Designing an antibody Fv against a Thermoproteus PilT domain protein

The target is a PilT protein domain protein from Thermoproteus. Its binding site spans helices, neighbouring loops and a little of a strand, and is rich in charged residues.

Target sequence: MRLVVDTSSFLYVVERRVGVDVLAEHTLFTTYAVLEELQTLAGRSRKARVALKLVRVLAPFVVGERGPADRSIVEAARRVGGAVLSGDSEIVERARRGGLAVVLFHDRELVAL

Starting Fv: VH: QVQLVQSGAEVKKPGASVKVSCKASGYTFTDYYIHWVRQAPGQGLEWMGWIDPYYGTTNYAQKVQGRVTMTADTSTSTAYMDLRSLRSDDTAVYYCARHQMRKGLSVWGQGTTVTVSS VL: DIVMTQTPLSLSVTPGQPASISCKSSQSVKDLNGNNKLYWYLQKPGQPPQLLIYEASNRASGVPDRFSGSGSGTDFTLKISRVEAEDVGIYYCMQRSKPTPTFGQGTKVEIK

Here is the predicted structure of the unmutated complex.
């Protein structure tokens, strides 16, 4: 499936040691807001530095939507016809109000919300 | 610098309506929700609702549902809160606040005093 | 709606002494990632509220390090390590784990 991945989901993969192939079997997208947030966090977090390396390995498409993550992720998902991968309540709320599918991690697997 | 500037104080009679404005500057207006929060004299903060200026969608507190309309004019970067059928217990300072993801209500307007009296 | 309960409702502190404010929610304020959607605000006399702490423990920009937030799930604490005169006002907790945010009733902090 097409998944637009948020910051917290990349960090979750690192923190919970999710197998890379759980994400790699899907077509992955992200946004500038997510990449910028990870870069900022990497200045003070080992987990975020590892997440940036994971992003380089996964090589998600970067959708050209600008603005804060809760808007840009939702608009990116609409533009690519994909689902939002997030457990962040603010992103999930906006995605669901926009009629978009939401996917999140449960343990080390993806589940539909 | 991010700033929210509200309209001036209002004195109203019961049964009237009031429309408070909140002019945003220093950021892309459509990128952030605007919340409205009121505070009756000597009381705590009471959330009234939010508007998403990008889609024009709203969410209202149950207590004011049916009496409130929140709008946004993207051409002037201004949010509005229209409260109808005013009662004496609507006397309060009304705040607008910008919602920033993860940081919550990070920037607040200066407040607008609305007095409802016979 | 999630009910937010603050204790104490009023606190009188000698300058330079610590202060502690409790906020309890009627249900967990964690999102699906486990992040606590809990916020602390200070309303100084005659001013609008200002953000102190976001997501339970992160200081907002410009907030002195004598302010710290802690807790998880339903139980949260704001601490001021040394109360100063400029810290006088009403402190509110707020949750944003649901589309309808809710505030605690406030804690008034005074200098004695």
């Amino acid at each position: 499936m097409r998944l637009v991945v948020d910051t917290s989901s990349f960090l979750y993969v690192v923190e919970r040691r999710v197998g890379v192939d759980v994400l790699a079997e899907h077509t992955l997208f992200t946004t500038y807001a997510v990449l910028e947030e990870l870069q900022t966090l990497a200045g003070r977090s080992r987990k975020a530095r590892v997440a940036l390396k994971l992003v380089r390995v996964l090589a998600p498409f970067v959708v050209g939507e600008r603005g804060p993550a809760d808007r840009s992720i939702v608009e990116a998902a609409r533009r690519v016809g994909g689902a939002v991968l997030s457990g962040d309540s603010e992103i999930v709320e906006r995605a669901r109000r926009g009629g978009l599918a939401v996917v999140l991690f449960h343990d080390r697997e993806l589940v539909a919300l | 610098q991010v700033q929210l500037v509200q309209s001036g104080a209002e004195v109203k009679k019961p049964g009237a309506s009031v429309k408070v404005s909140c002019k945003a500057s220093g950021y892309t207006f459509t990128d952030y929700y605007i919340h409205w929060v009121r505070q009756a004299p000597g009381q705590g903060l009471e959330w009234m609702g939010w508007i998403d200026p990008y889609y024009g969608t709203t969410n209202y507190a149950q207590k004011v549902q049916g009496r409130v309309t929140m709008t946004a004019d993207t051409s002037t970067s201004t949010a509005y809160m229209d409260l109808r059928s005013l009662r004496s217990d609507d006397t309060a300072v009304y705040y607008c606040a910008r919602h920033q993801m993860r940081k919550g209500l990070s920037v607040w307007g200066q407040g607008t005093t609305v007095t409802v009296s016979s | 709606d999630i009910v937010m309960t603050q204790t104490p409702l009023s606190l009188s502190v000698t300058p330079g002494q610590p202060a502690s404010i409790s906020c309890k929610s009627s249900q967990s304020v964690k999102d699906l990632n486990g992040n606590n959607k809990l916020y602390w605000y200070l309303q100084k006399p005659g001013q609008p509220p200002q953000l102190l702490i976001y997501e339970a423990s992160n200081r907002a920009s410009g907030v002195p390090d004598r302010f710290s937030g802690s807790g998880s799930g339903t139980d949260f604490t704001l601490k001021i390590s040394r109360v100063e005169a400029e810290d006088v006002g009403i402190y509110y907790c707020m949750q944003r784990s649901k589309p309808t945010p809710t505030f605690g009733q406030g804690t008034k902090v005074e200098i004695k």

Binder residues carry H: for the heavy chain or L: for the light chain, and target residues have no prefix. Numbering is sequential along each chain. All structures and changes in binding here are computed predictions, not measurements.

1. Q: In CDR-L1, L:L32 rests against G87 and L104 and shares a backbone hydrogen bond with G87. What does L:L32P do? A: It is predicted to strengthen binding and is kept. Proline has no amide hydrogen and loses that bond, but the packing stays, and L:D31 and L:N33 gain hydrogen bonds to the backbones of S89 and G87, respectively. A stiffer loop may outweigh the losses, which include the salt bridge from L:K37 to D88.

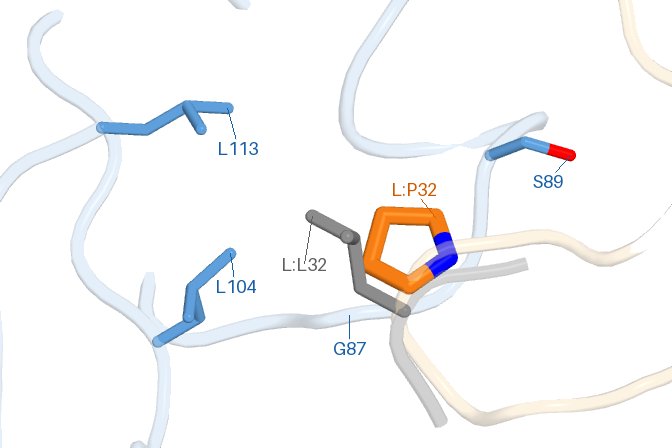
L:L32P is shown near G87, S89 and L104, with the old side chain gray, the new one orange and target residues blue. Dashes in these pictures mark polar contacts in a single prediction; the text follows the consensus of the predictions, so the two can differ.

2. Q: Next door, L:N33 hydrogen-bonds to S8 and the backbone of G87. How does L:N33H fare? A: Binding is predicted to weaken sharply relative to the best design so far, so asparagine stays. The variant cannot be placed reliably on the target. Perhaps a rigid ring fits poorly so close to the target's backbone.

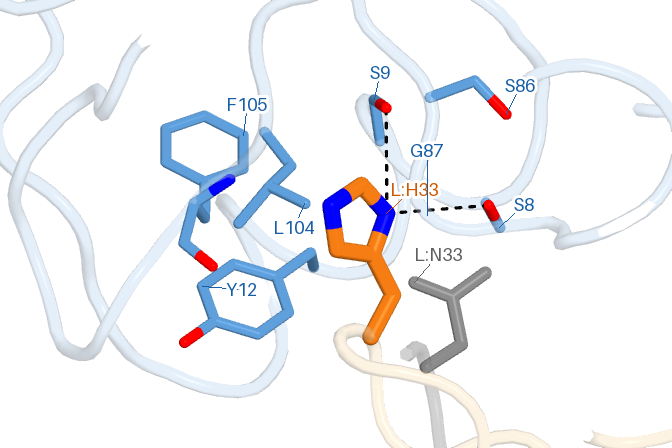
L:N33H is shown with S8, Y12, G87 and L104.

3. Q: In CDR-H3, H:R102 forms a salt bridge with D88. What follows from reversing its charge with H:R102E? A: The edit is predicted to weaken binding and is dropped. Glutamate loses the bridge and only grazes E90. This acidic patch probably prefers a positive neighbour.

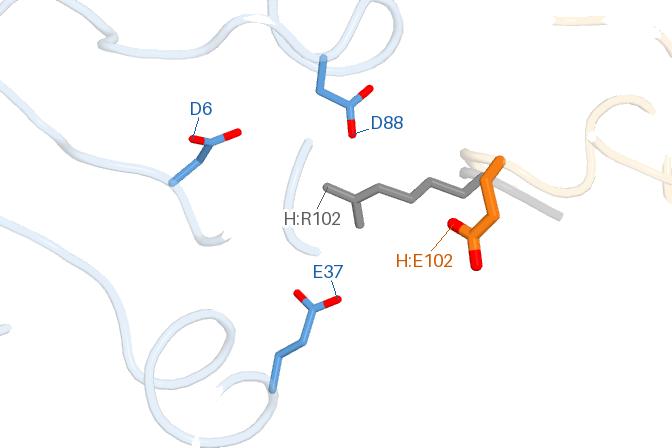
H:R102E appears beside D6, E37 and D88.

4. Q: L:N33 still bonds to S8 and G87. What happens with L:N33D? A: This step is predicted to strengthen binding, giving a new best design so far. Aspartate keeps those bonds and adds one to the backbone of D88, while the bridge from L:K37 to D88 and a backbone bond from H:R102 to E90 return. The gain may reflect a better-seated loop more than the charge itself, which lies close to the acidic D6 and D88.

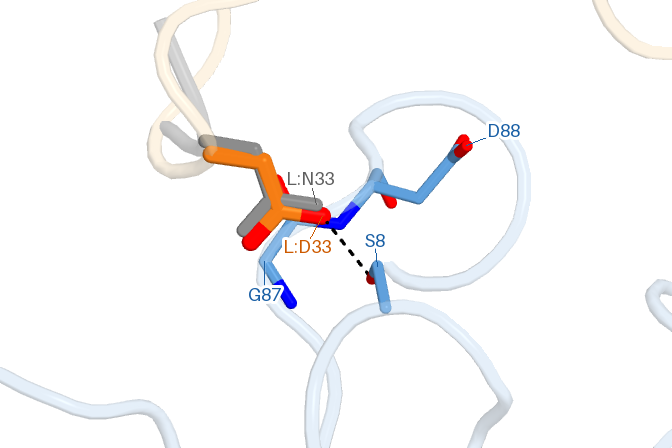
L:N33D is drawn with S8, G87 and D88.

5. Q: H:M101 in CDR-H3 lies against D70, D88 and I91. What is the effect of H:M101Y? A: Tyrosine is predicted to strengthen binding and is carried forward. It retains these contacts, reaches A69 and E90, and hydrogen-bonds to D88. A broad ring with a polar tip seems to suit a surface where nonpolar side chains sit among acids.

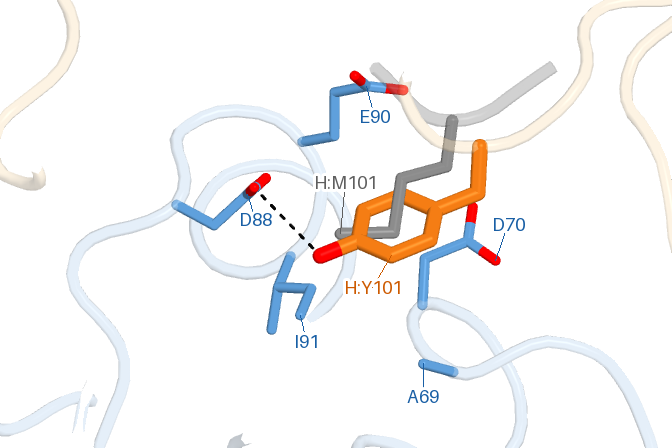
H:M101Y is shown among A69, D70, D88, E90 and I91.

6. Q: L:D33 hydrogen-bonds to S8 and the backbones of G87 and D88. What if L:D33G removes its side chain? A: Predicted binding is about the same, and aspartate stays. Glycine keeps only the backbone-to-backbone bond with G87, while L:N35 gains a hydrogen bond to D88. That bond and relief from charge repulsion may offset the lost contacts.

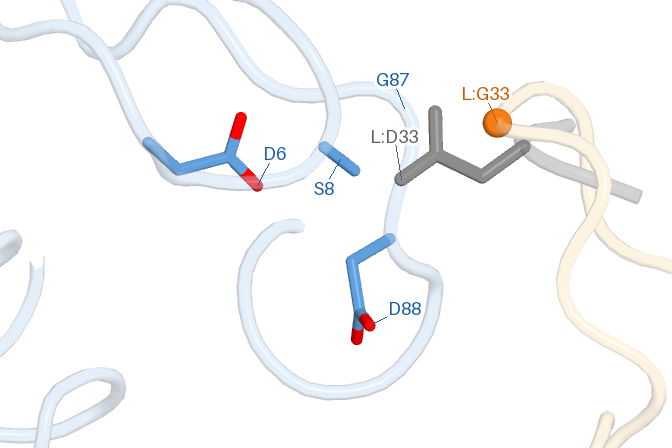
L:D33G appears with D6, S8, G87 and D88.

7. Q: H:R102 now makes a backbone hydrogen bond with E90. How does H:R102T compare? A: It is predicted to weaken binding, so arginine remains. The bond disappears, and threonine only brushes E37 and E90. Since a neutral replacement and an acidic one both cost something, arginine's reach and positive charge probably matter.

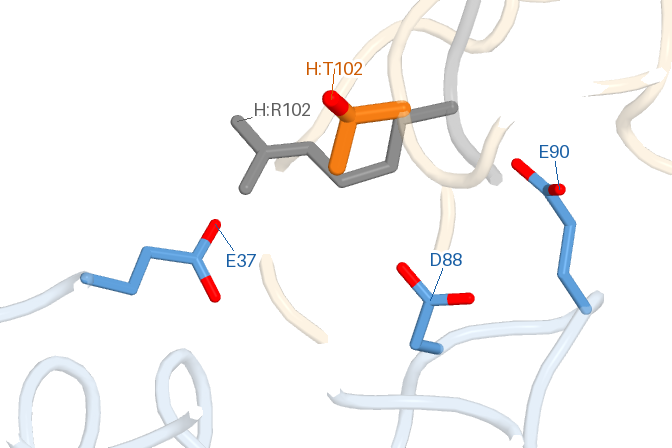
H:R102T is drawn near E37, D88 and E90.

8. Q: In CDR-L3, L:R96 forms a salt bridge with E93. What does L:R96I bring? A: The edit is predicted to weaken binding greatly and is discarded. Isoleucine makes no lasting contact with the target. The likely cause is the lost charge pair, which a shorter, nonpolar side chain cannot replace.

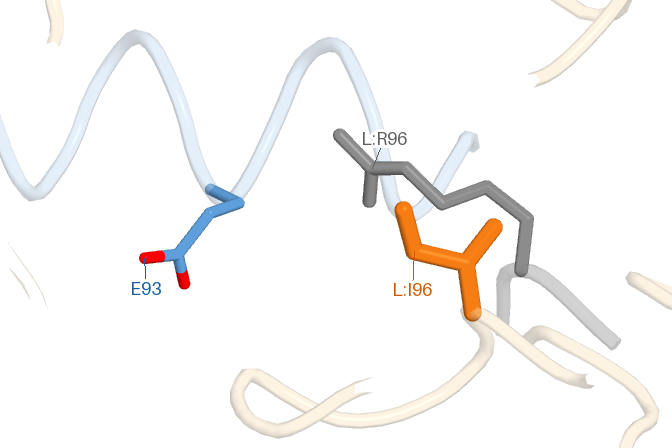
L:R96I is shown beside E93.

9. Q: H:D52 in CDR-H2 forms a salt bridge with R94. What comes of H:D52Q? A: Binding is predicted to weaken severely, and aspartate is retained. No dependable bound arrangement emerges, so the new contacts are unknown. Glutamine is longer and neutral, which suggests that R94 needs a well-placed negative partner.

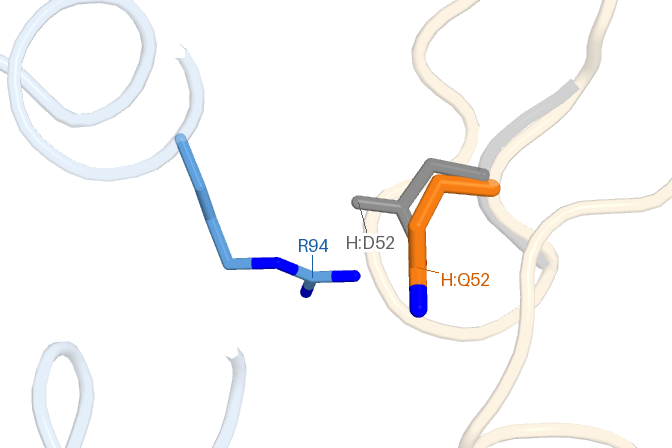
H:D52Q is shown near R94, with the variant laid onto the earlier design's pose.

10. Q: H:Y101 covers A69, D70, E90 and I91 and bonds to D88, while L:D31 touches D88 and bonds to the backbone of S89. What do H:Y101D and L:D31E do together? A: The pair is predicted to weaken binding greatly, and neither is kept. H:D101 contacts D70 but gives up the other packing and puts negative charge near E37 and D70. L:E31 adds a hydrogen bond to S89 and remains near D88. Lost ring packing and added repulsion are plausible causes, though this step cannot separate the edits.

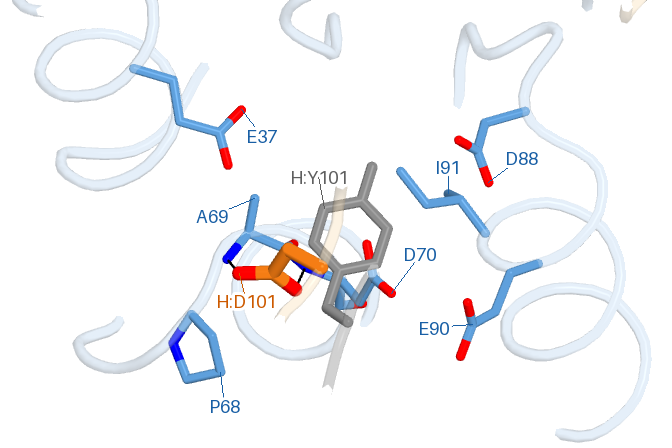
H:Y101D is drawn with E37, A69, D70, D88, E90 and I91.

11. Q: The ring of H:Y101 touches the acids D70, D88 and E90, as well as A69 and I91. How does H:Y101K fare? A: Lysine is predicted to weaken binding, so tyrosine stays. A salt bridge to D88 forms, but contact with A69 goes, as does the hydrogen bond from H:Y55 to R78. Filling this surface appears to matter more than matching its charge.

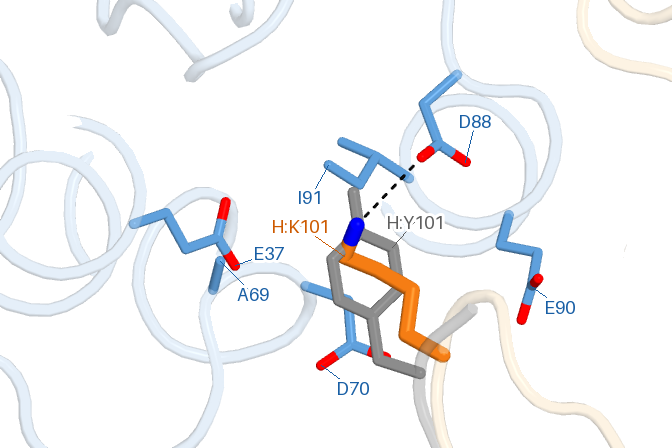
H:Y101K appears among A69, D70, D88, E90 and I91.

12. Q: H:Y33 in CDR-H1 leans on R94, and L:P99 in CDR-L3 on E93. What happens with H:Y33D plus L:P99S? A: Together they are predicted to strengthen binding, and both join the best design so far. H:D33 forms salt bridges with R94 and R97, while L:S99 still touches E93. H:D52 also gains a bridge to R97, and H:Y54 a hydrogen bond to E75. The new charge pairs are the likeliest explanation, but neither edit is tested alone.

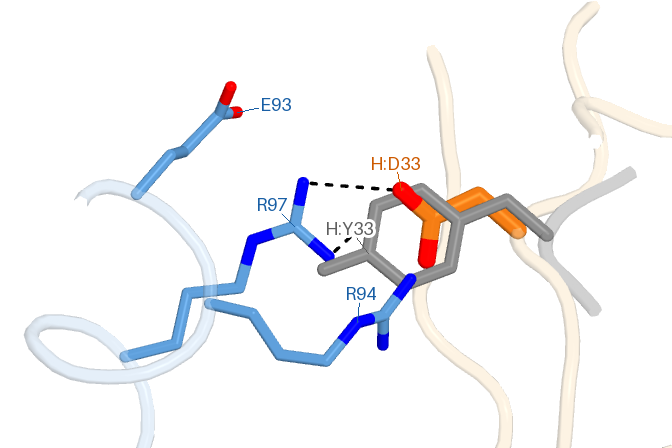
H:Y33D is shown with E93, R94 and R97.

13. Q: L:D33 sits near D6 and bonds to S8, G87 and D88. What is the effect of L:D33Q? A: Binding is predicted to hold roughly steady, and the edit is not adopted. Glutamine lies against S8, bonds to its backbone and preserves the backbone bond with G87. That main-chain contact, shared with aspartate and glycine, may explain why such different residues serve similarly.

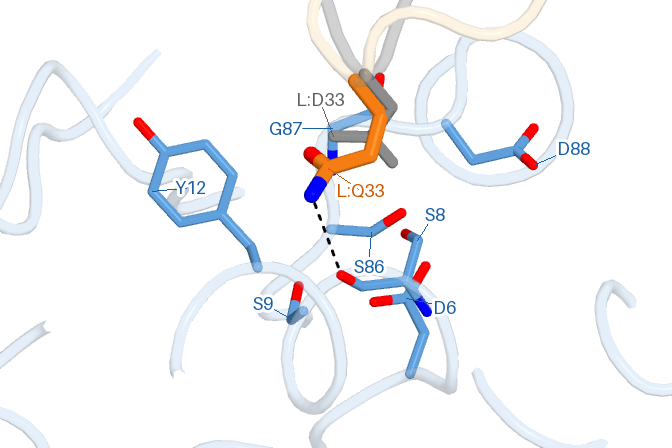
L:D33Q is drawn near D6, S8, G87 and D88.

14. Q: H:Y55 in CDR-H2 hydrogen-bonds to E75 and R78 and touches R97 and G98. What does H:Y55N do? A: It leaves predicted binding about level, and tyrosine remains. Asparagine has no persistent target contact, but R71 gains a backbone hydrogen bond with H:D31 and a salt bridge with H:D33. These may compensate for the missing ring.

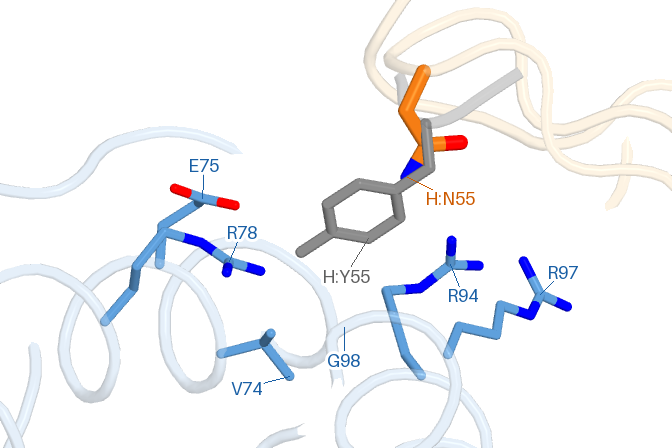
H:Y55N appears with E75, R78, R97 and G98.

15. Q: Its neighbour H:Y54 rests on E75 and hydrogen-bonds to it. How does H:Y54K compare? A: The edit is predicted to strengthen binding and is kept. Lysine forms a salt bridge with E75, and R71 gains bonds to H:D31 and H:D33, although H:D52 loses its bridge to R97 and H:Y55 loses some packing. A full positive charge probably suits E75 better than a hydroxyl does.

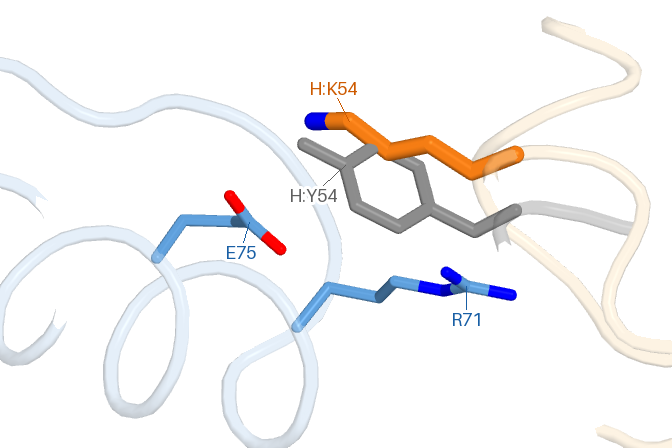
H:Y54K is shown beside R71 and E75.

The best design overall carries H:Y33D, H:Y54K, H:M101Y, L:L32P, L:N33D and L:P99S. Together these edits are predicted to strengthen binding greatly over the start.

Final Fv: VH: QVQLVQSGAEVKKPGASVKVSCKASGYTFTDYDIHWVRQAPGQGLEWMGWIDPKYGTTNYAQKVQGRVTMTADTSTSTAYMDLRSLRSDDTAVYYCARHQYRKGLSVWGQGTTVTVSS VL: DIVMTQTPLSLSVTPGQPASISCKSSQSVKDPDGNNKLYWYLQKPGQPPQLLIYEASNRASGVPDRFSGSGSGTDFTLKISRVEAEDVGIYYCMQRSKSTPTFGQGTKVEIK

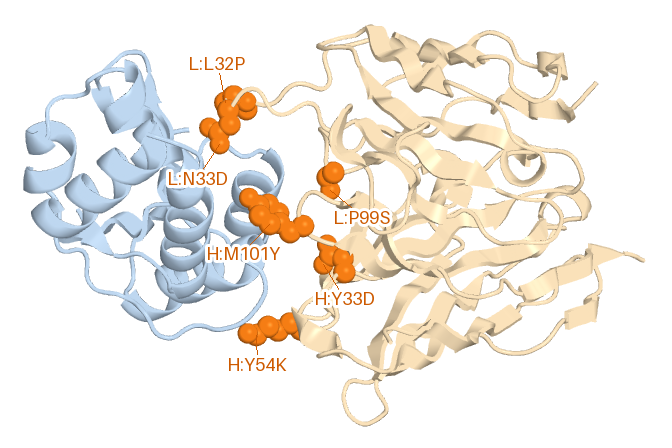
The whole final complex is shown with the target pale blue, the binder pale orange and the side chains that differ from the start as orange spheres.

The predictions favor a binder that matches this target's charges patch by patch. Aspartates at H:33 and H:52 face the cluster of R71, R94 and R97, though the former is tested only alongside L:S99. Positive side chains suit the acidic regions: lysine at H:54 for E75, arginine at L:96 for E93, and arginine at H:102 near D88 and E90.

Elsewhere, the predictions favor shape and backbone fit. H:101 does best with tyrosine spread over A69, I91 and the surrounding acids. Along G87, proline is favored at L:32, while L:33 accepts aspartate, glycine or glutamine. H:55 tolerates asparagine in place of tyrosine. The edits to avoid are those that remove the charge at H:52, H:102 or L:96, put histidine at L:33, or trade the ring at H:101 for lysine or, probably, an acid.